The target is a RING-type E3 ubiquitin transferase from Chloroflexota, possibly a single domain of it.

Target sequence: MESSIPTSEATPKQPKQNYTPPLTKSITPTATPEVEALFLYSRGLNLFRAEKFIESVNAFSTLIKRMPNLAIAYKSRAAAYYHMEKFELAKKDIEQALLLDVDLGGAYLYLGLIHKKEGDIELAQKNLQMAVNLIHPIRETEELRIAESALGNLNK

Starting nanobody, numbered sequentially along the chain: EVQLQESGGGLVQAGGSLRLSCAASGRTALTLAMGWFRQAPGKEREFVAEIEVPDGRTYYADSVKGRFTISRDNAKNTVYLQMNSLKPEDTAVYYCAAMLLTTGKYNYWGQGTQVTVSS

This is the structural model for those sequences.
């Protein structure tokens, strides 16, 4: 089940004929903050999987405003920033994510990838190894694959 | 504050099928995912399957792909594991678990239900 370039979603939502009017301006508030957070998280992830990184950042930013102590939201925004090559913003979010949850494997993954891009091979190796040790091998299979590949490529 | 109750375990012949159920109750609003894990005697608990609550994405351990199916009934707040083509190595206690969005971890667990597959 791949998500990195899913043709099945046919996801460009921007062609003119695919314009969907906004659902009404949310004139009926319907959700507790917790239910809203769950939907914002899911929306941000779906946008990320569709490689819509700017929109993914916006969704996770809204989530963070609602729930500023949610470590996974900062890690997820950092992942989107990384793919946008906004590495300083990504590092800032990673630092916050790890302050909130020191065992969040995806945060170490993206920190390691940034260090790799910056040519700091020792820090890249340390963080990528931490990521491999902490990332869930089934739920987060794609992140684990990325971590293992990056770790192996450090010794080219 | 999330309570999980498994049911549907039992004895079944190899090649047979079984369906497990897990009813969730209590404060379930921040449940990001529900999953199934299993533990055979003398072995570590291992992941079997997971379903994400908001959009229904599913994940499976390689050992069960194509044989097991996780599903969820939103109206009943119940998760199912359909287990087909069962093998003796599927024998284990099966646990339902719920993952909180706030921790990203499986913080709530059921008591487990025994599945025994005879050869």
């Amino acid at each position: 089940m791949e998500s990195s370039i899913p043709t099945s979603e046919a996801t460009p939502k921007q062609p003119k004929q695919n314009y969907t009017p906004p659902l009404t301006k949310s004139i009926t508030p319907t959700a507790t903050p917790e239910v809203e957070a769950l939907f914002l998280y899911s929306r941000g992830l779906n946008l990320f999987r569709a490689e819509k990184f700017i929109e993914s950042v916006n969704a996770f930013s809204t989530l963070i405003k609602r729930m500023p102590n949610l470590a996974i939201a900062y890690k997820s925004r950092a992942a989107a920033y990384y793919h946008m090559e906004k590495f300083e913003l990504a590092k800032k979010d990673i630092e916050q994510a790890l302050l909130l949850d020191v065992d969040l494997g995806g945060a170490y993954l993206y920190l390691g990838l940034i260090h790799k891009k910056e040519g700091d091979i020792e820090l890249a190796q340390k963080n990528l190894q931490m990521a491999v040790n902490l990332i869930h091998p089934i739920r987060e299979t794609e992140e684990l694959r990325i971590a293992e590949s990056a770790l192996g490529n450090l010794n080219k | 504050e999330v309570q999980l109750q498994e049911s549907g375990g039992g004895l079944v012949q190899a090649g047979g099928s079984l369906r497990l159920s897990c009813a969730a109750s209590g404060r379930t609003a921040l449940t990001l995912a529900m999953g199934w894990f299993r533990q055979a005697p003398g072995k570590e608990r291992e992941f079997v399957a997971e379903i994400e609550v908001p959009d229904g994405r599913t994940y499976y351990a390689d050992s069960v792909k194509g044989r097991f199916t996780i599903s969820r009934d939103n109206a009943k707040n119940t998760v199912y594991l359909q287990m087909n083509s069962l093998k003796p190595e599927d024998t284990a206690v099966y646990y339902c678990a719920a993952m909180l969005l706030t921790t990203g971890k499986y913080n709530y667990w059921g008591q487990g239900t025994q599945v025994t597959v005879s050869s």

Every structure and binding effect described here is computed, and none has been measured.

Problem: What happens when the nanobody takes two serines, D55S in CDR2 and T102S in CDR3?

Solution: The pair is expected to hurt. Binder Asp55 had a hydrogen bond to target Ser42, which a shorter serine may not reach, while Thr102 only grazed target Met67 and Leu70. The new design cannot be placed reliably, so the cause is uncertain.

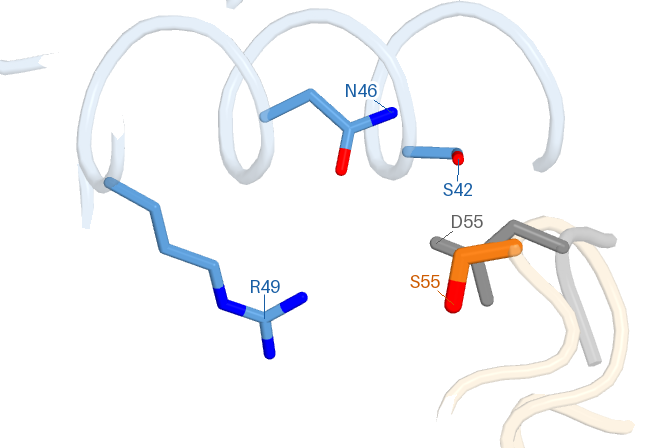
D55S, with the old side chain in gray, the new in orange, and target Ser42, Asn46 and Arg49 in blue. Throughout, dashed lines are the polar contacts of just the one model drawn; the text counts only contacts that most of the models share.

Problem: How about two glycines, Y59G in CDR2 and L101G in CDR3?

Solution: This is expected to hurt badly. The mutations remove Tyr59's hydrogen bond to target Arg49 and Leu101's packing against target Ala37, Leu38, Tyr41 and Leu70. No dependable pose emerges, plausibly because glycine has no side chain for either job.

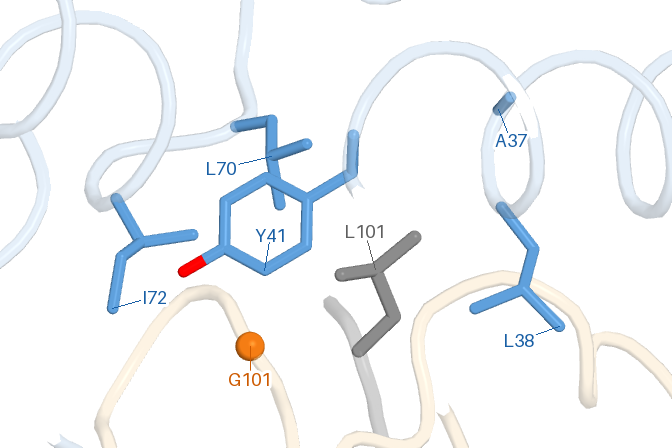
L101G among target Ala37, Leu38, Tyr41, Leu70 and Ile72.

Problem: What follows from A29G in CDR1 with T103S in CDR3?

Solution: These mutations are expected to help, and the design becomes the current lead. Gly29 brushes target Glu34, Val35 and Leu38 as alanine did, and Ser103 newly grazes target Asp101. The binder shifts, its Arg27 gaining a salt bridge to target Glu34 as Leu101 leaves target Ala37. Smaller side chains may let it settle differently.

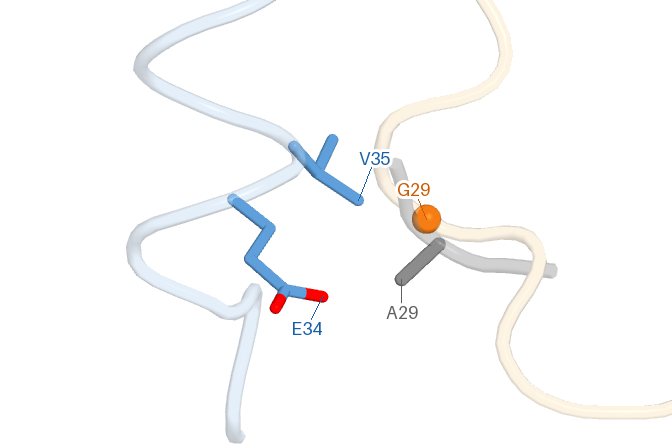
A29G beside target Glu34 and Val35.

Problem: What does L30W, in CDR1, do alone?

Solution: It is expected to make little difference and is not kept. Tryptophan retains leucine's packing against target Glu34 and Met67 and adds Ala37. However, the repositioned binder loses salt bridges to target Glu34 and Arg139 and packing against Ile138, which may cancel the gain.

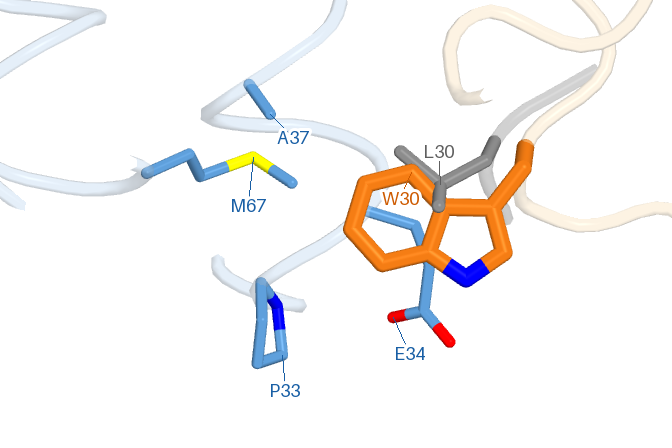
L30W near target Pro33, Glu34, Ala37 and Met67.

Problem: Suppose two aromatics enter, L32W in CDR1 and E52Y in CDR2. What then?

Solution: They are expected to hurt greatly. Trp32 keeps leucine's contacts with target Leu38 and Tyr41, trading Arg139 for Pro6, Ser42 and Leu45. Tyr52 merely skims target Arg139, whereas glutamate formed salt bridges with it and Arg49. Extra packing apparently cannot replace that charge pairing.

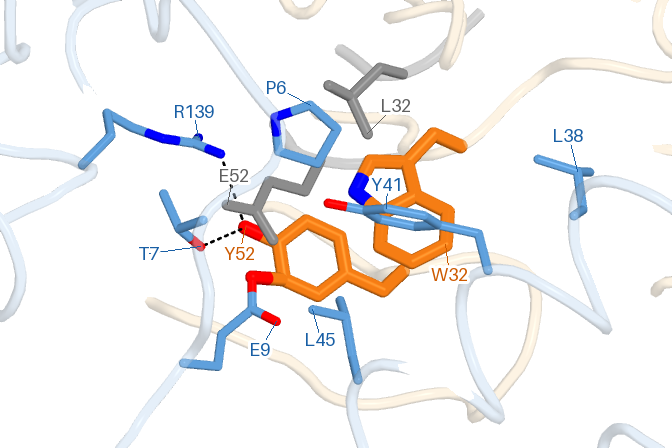
L32W and E52Y with target Pro6, Leu38, Tyr41, Leu45 and Arg139.

Problem: How does D55N in CDR2 fare with M99Y in CDR3?

Solution: This design is expected to hurt. Tyr99 lies against target Arg139 as methionine did, but Asn55 loses the hydrogen bond that aspartate makes to target Asn46 in the current lead. The neutral amide may be a poorer acceptor, though either mutation could be responsible.

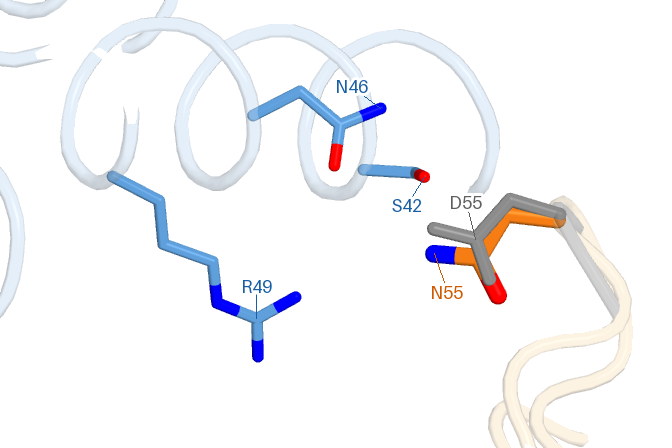
D55N near target Ser42, Asn46 and Arg49, with the old binder laid onto the new pose.

Problem: What about L30H in CDR1 and K105R in CDR3?

Solution: Together they are expected to hurt. Where lysine had no stable partner, Arg105 forms a salt bridge with target Asp101 and a hydrogen bond to the Asp103 backbone. Yet His30 keeps only target Glu34 and loses Met67, suggesting that hydrophobic contact there matters more.

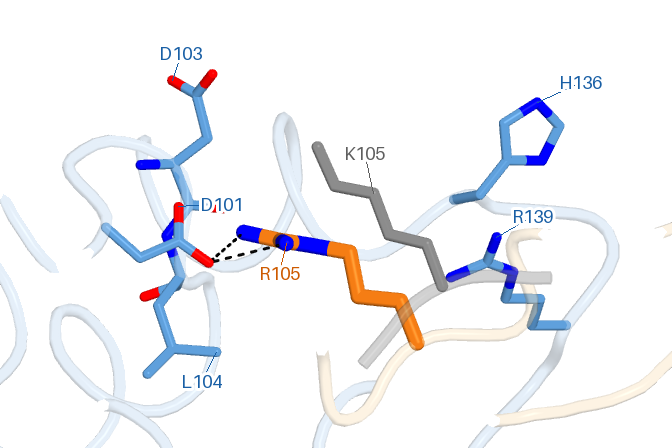
K105R with nearby target residues, including Asp101 and Asp103.

Problem: What if T102V swaps a hydroxyl for a methyl in CDR3?

Solution: The swap is expected to hurt severely. Threonine lightly touched target Met67 and Leu70; valine rests against Leu70, and the binder moves so that its Leu101 regains target Ala37. These contacts do not explain the loss.

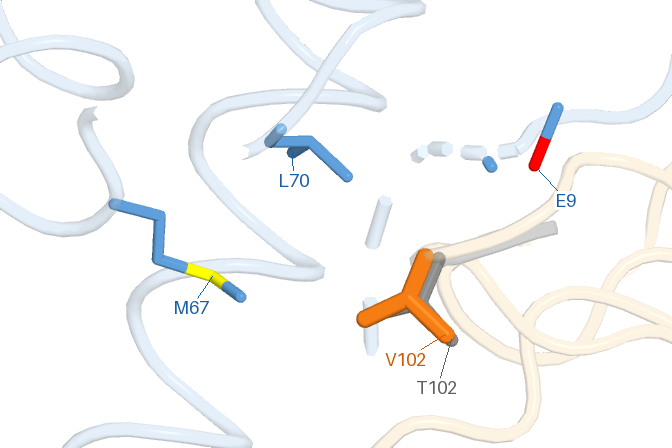
T102V beside target Glu9, Met67 and Leu70.

Problem: Where do L30N in CDR1 and Y106M in CDR3 take the design?

Solution: They are expected to hurt a great deal. Leu30 packed against target Glu34 and Met67, while binder Tyr106 had no lasting contact. Polar asparagine may suit that patch poorly, but there is no trustworthy pose to check.

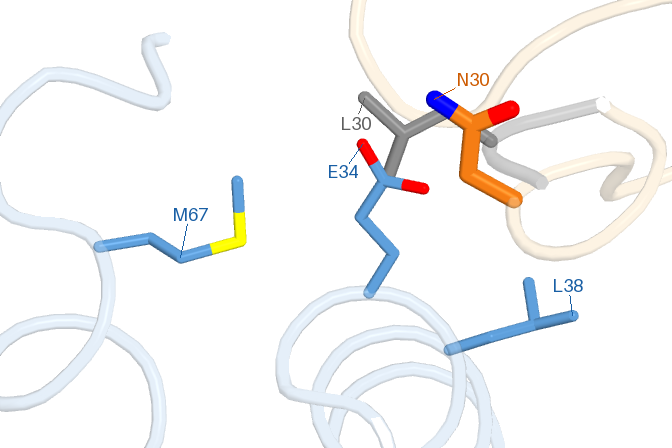
L30N near target Glu34, Leu38 and Met67.

Problem: What comes of L30W and T31I in CDR1, plus R57Y and T58N in CDR2?

Solution: The combination is expected to help and becomes the current lead. Trp30 adds target Ala37, Ile31 grazes target Leu38 as threonine did, and position 58 still has no steady partner. Tyr57 preserves the packing against target Arg49 without arginine's like charge. Since L30W alone changed little, relief of that repulsion is a plausible contributor, although no design isolates it. The gain comes despite binder Arg27 losing its salt bridge.

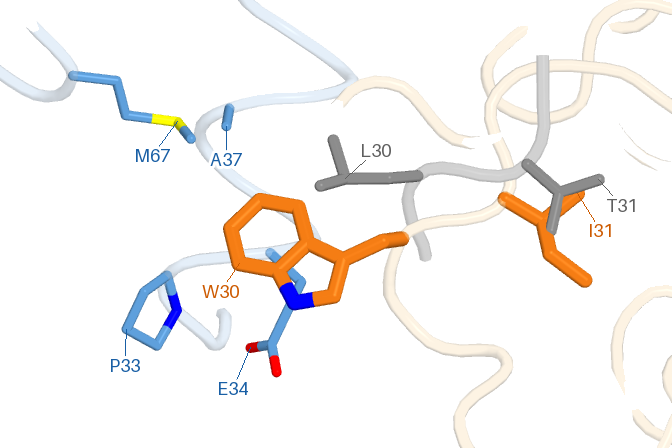
L30W and T31I with target Pro33, Glu34, Ala37 and Met67.

Problem: What if G29A, W30L, Y57R and S103T restore starting residues across the CDRs?

Solution: This is expected to hurt sharply. Ala29 presses on target Glu34, but Leu30 gives up target Ala37 and Met67, and Arg57 returns positive charge beside target Arg49. The current lead's salt bridge from Lys105 to target Asp101 also goes. Binder Ile31 and Asn58 evidently cannot sustain the advantage themselves.

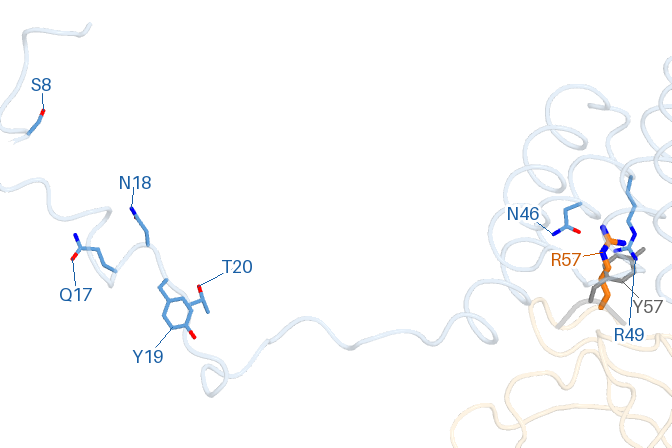
Y57R with surrounding target residues, including Asn46 and Arg49.

Problem: How does the single CDR1 mutation A33R fare?

Solution: It is expected to help, making this design the current lead. Alanine had no consistent contact, and Arg33 sits near target Arg49, normally an unfavorable pairing. However, the binder shifts, and its Tyr59 gains packing against target Glu142 and a hydrogen bond to Arg145. The benefit may therefore be indirect.

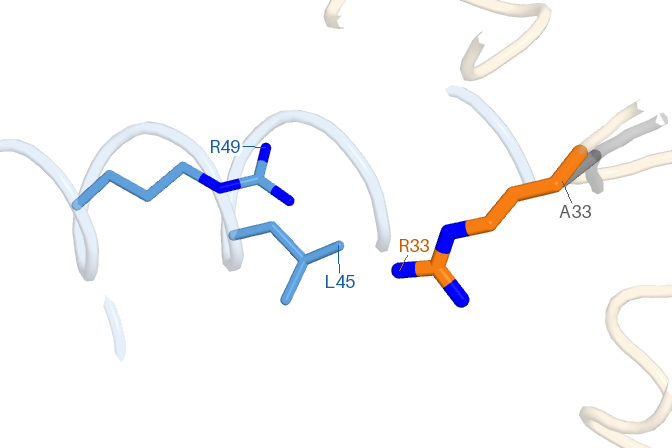
A33R beside target Leu45 and Arg49.

Problem: What results from R33L in CDR1, P54A and D55N in CDR2, and L101V in CDR3?

Solution: The set is expected to hurt heavily. Pro54 had rested on target Leu38 and Ser42, Asp55 had hydrogen-bonded to target Ser42 and Asn46, and Leu101 had covered the target's hydrophobic patch around Tyr41. Smaller side chains may leave gaps, but without a reliable pose the blame cannot be assigned.

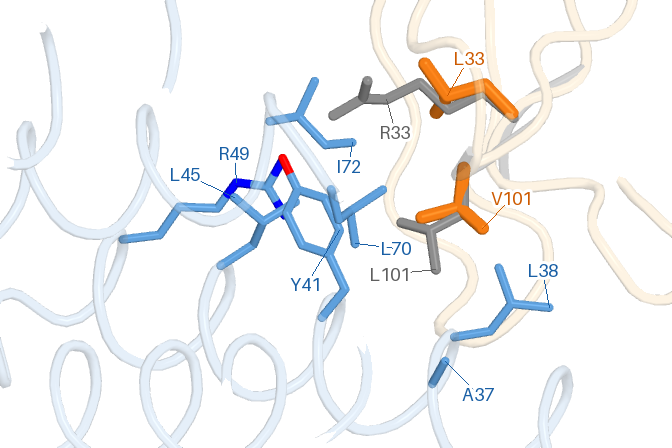
L101V and R33L laid onto the earlier design's pose, near target Leu38, Tyr41, Arg49 and Leu70.

Problem: And G29A in CDR1, E52N and D55E in CDR2, and N107D in CDR3?

Solution: These are expected to hurt substantially. Ala29 packs against target Glu34, Asp107 grazes target Arg139, and Glu55 keeps the hydrogen bond to target Asn46 but not Ser42. Asn52 loses the salt bridge to target Arg49, probably a costly change with binder Arg33 also near that charge.

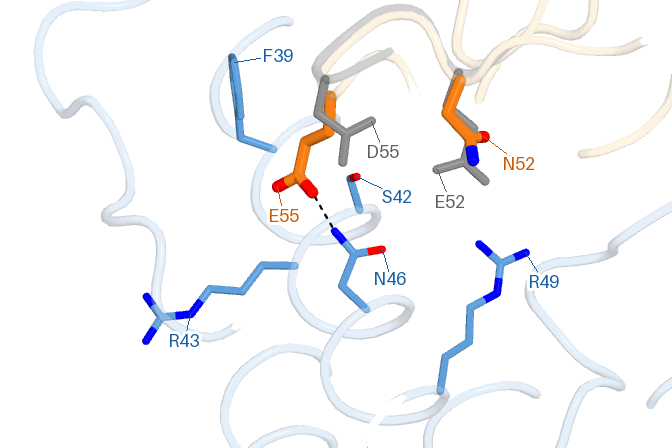
D55E and E52N near target Ser42, Asn46 and Arg49, with the old binder laid onto the new pose.

Problem: What do two CDR2 asparagines, E52N and Y57N, bring?

Solution: They are expected to hurt greatly. Asn52 exchanges the salt bridge with target Arg49 for a hydrogen bond to Ser42, and Asn57 hardly reaches the arginine that tyrosine lay against. Binder Tyr59 also loses target Glu142 and Arg145. Short, neutral amides seem poor partners for target Arg49.

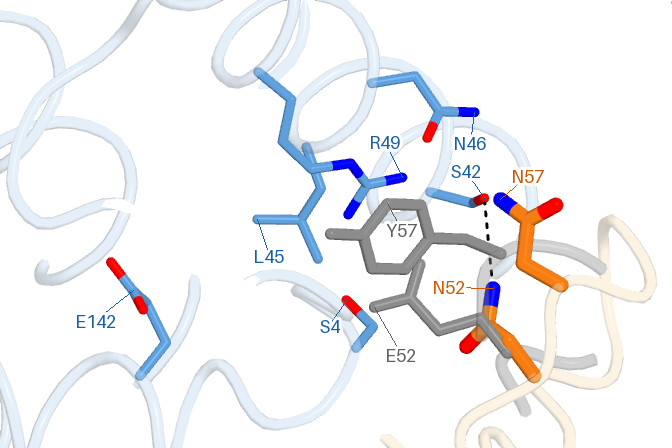
Y57N and E52N with target Ser42, Asn46, Arg49 and Glu142.

Problem: How do G29N and R33G in CDR1 combine with Y57Q and Y59M in CDR2?

Solution: The design is expected to hurt badly. Asn29 packs against target Glu34 and Val35, and Gln57 stays on target Arg49, but Gly33 has no steady contact. Met59 keeps target Thr141 while losing Glu142 and, lacking a hydroxyl, the bond to Arg145. Binder Asp55 loses its hydrogen bonds too, so the damage may be spread widely.

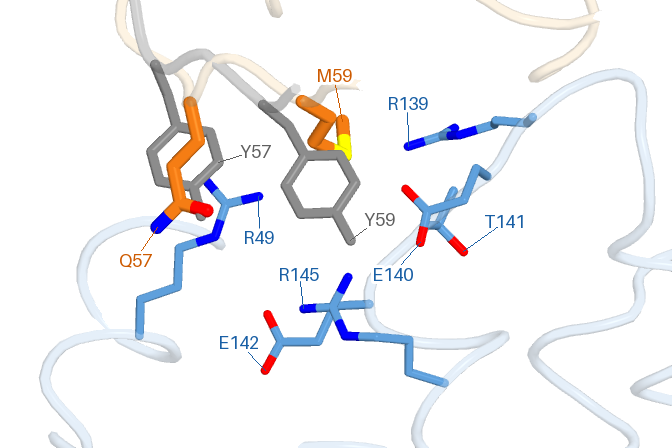
Y59M and Y57Q with target Arg49, Thr141, Glu142 and Arg145.

Problem: What of G29S and W30L in CDR1, D55E in CDR2, and K105R in CDR3?

Solution: They are expected to hurt. Ser29 hydrogen-bonds to target Glu34, and Arg105 keeps the salt bridge to target Asp101 while adding Asp103. Against that, Leu30 loses target Ala37 and Met67, Glu55 has only a backbone hydrogen bond with target Ser42, and Tyr59 leaves target Glu142 and Arg145 for Arg49. The losses appear to outweigh the gains.

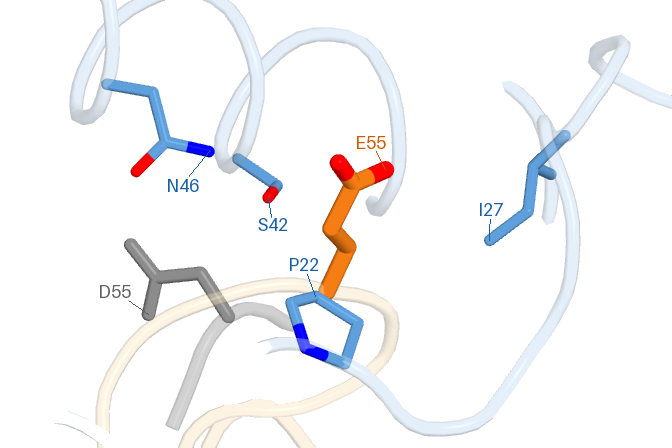
D55E with nearby target residues, including Ser42 and Asn46.

The best design carries A29G, L30W, T31I, A33R, R57Y, T58N and T103S. Its interface is modelled with confidence, and it is predicted to bind far better than the starting nanobody.

Final sequence: EVQLQESGGGLVQAGGSLRLSCAASGRTGWILRMGWFRQAPGKEREFVAEIEVPDGYNYYADSVKGRFTISRDNAKNTVYLQMNSLKPEDTAVYYCAAMLLTSGKYNYWGQGTQVTVSS

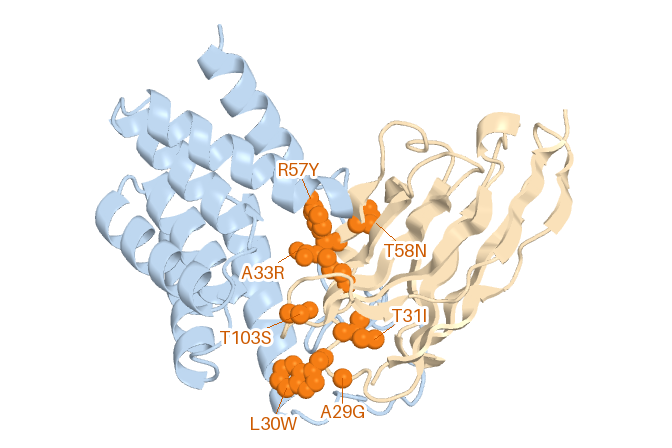
The final complex, with the target in pale blue, the binder in pale orange, and side chains that differ from the start as orange spheres.

What does this target want from a binder? The predictions favor hydrophobic cover for its helical face: binder Leu101 against target Ala37, Leu38, Tyr41, Leu70 and Ile72, with binder Leu32 and Pro54 alongside and Trp30 reaching target Met67. Around target Arg49, they favor an acidic Glu52 and an aromatic Tyr57, while a short, acidic Asp55 bonds to target Ser42 and Asn46. Binder Tyr59 offers its ring to target Thr141 and Glu142 and a hydrogen bond to Arg145, and binder Lys105 pairs with target Asp101. Arg33 and the small residues at binder positions 29 and 103 seem to act through the pose.

The predictions disfavor valine at binder position 102, as well as designs that remove the charge at 52, replace Asp55 or Tyr59, shrink Leu101 or make position 30 polar, although those changes always came with others. A new contact is no guarantee of better predicted binding, because a shift in pose can cost more elsewhere.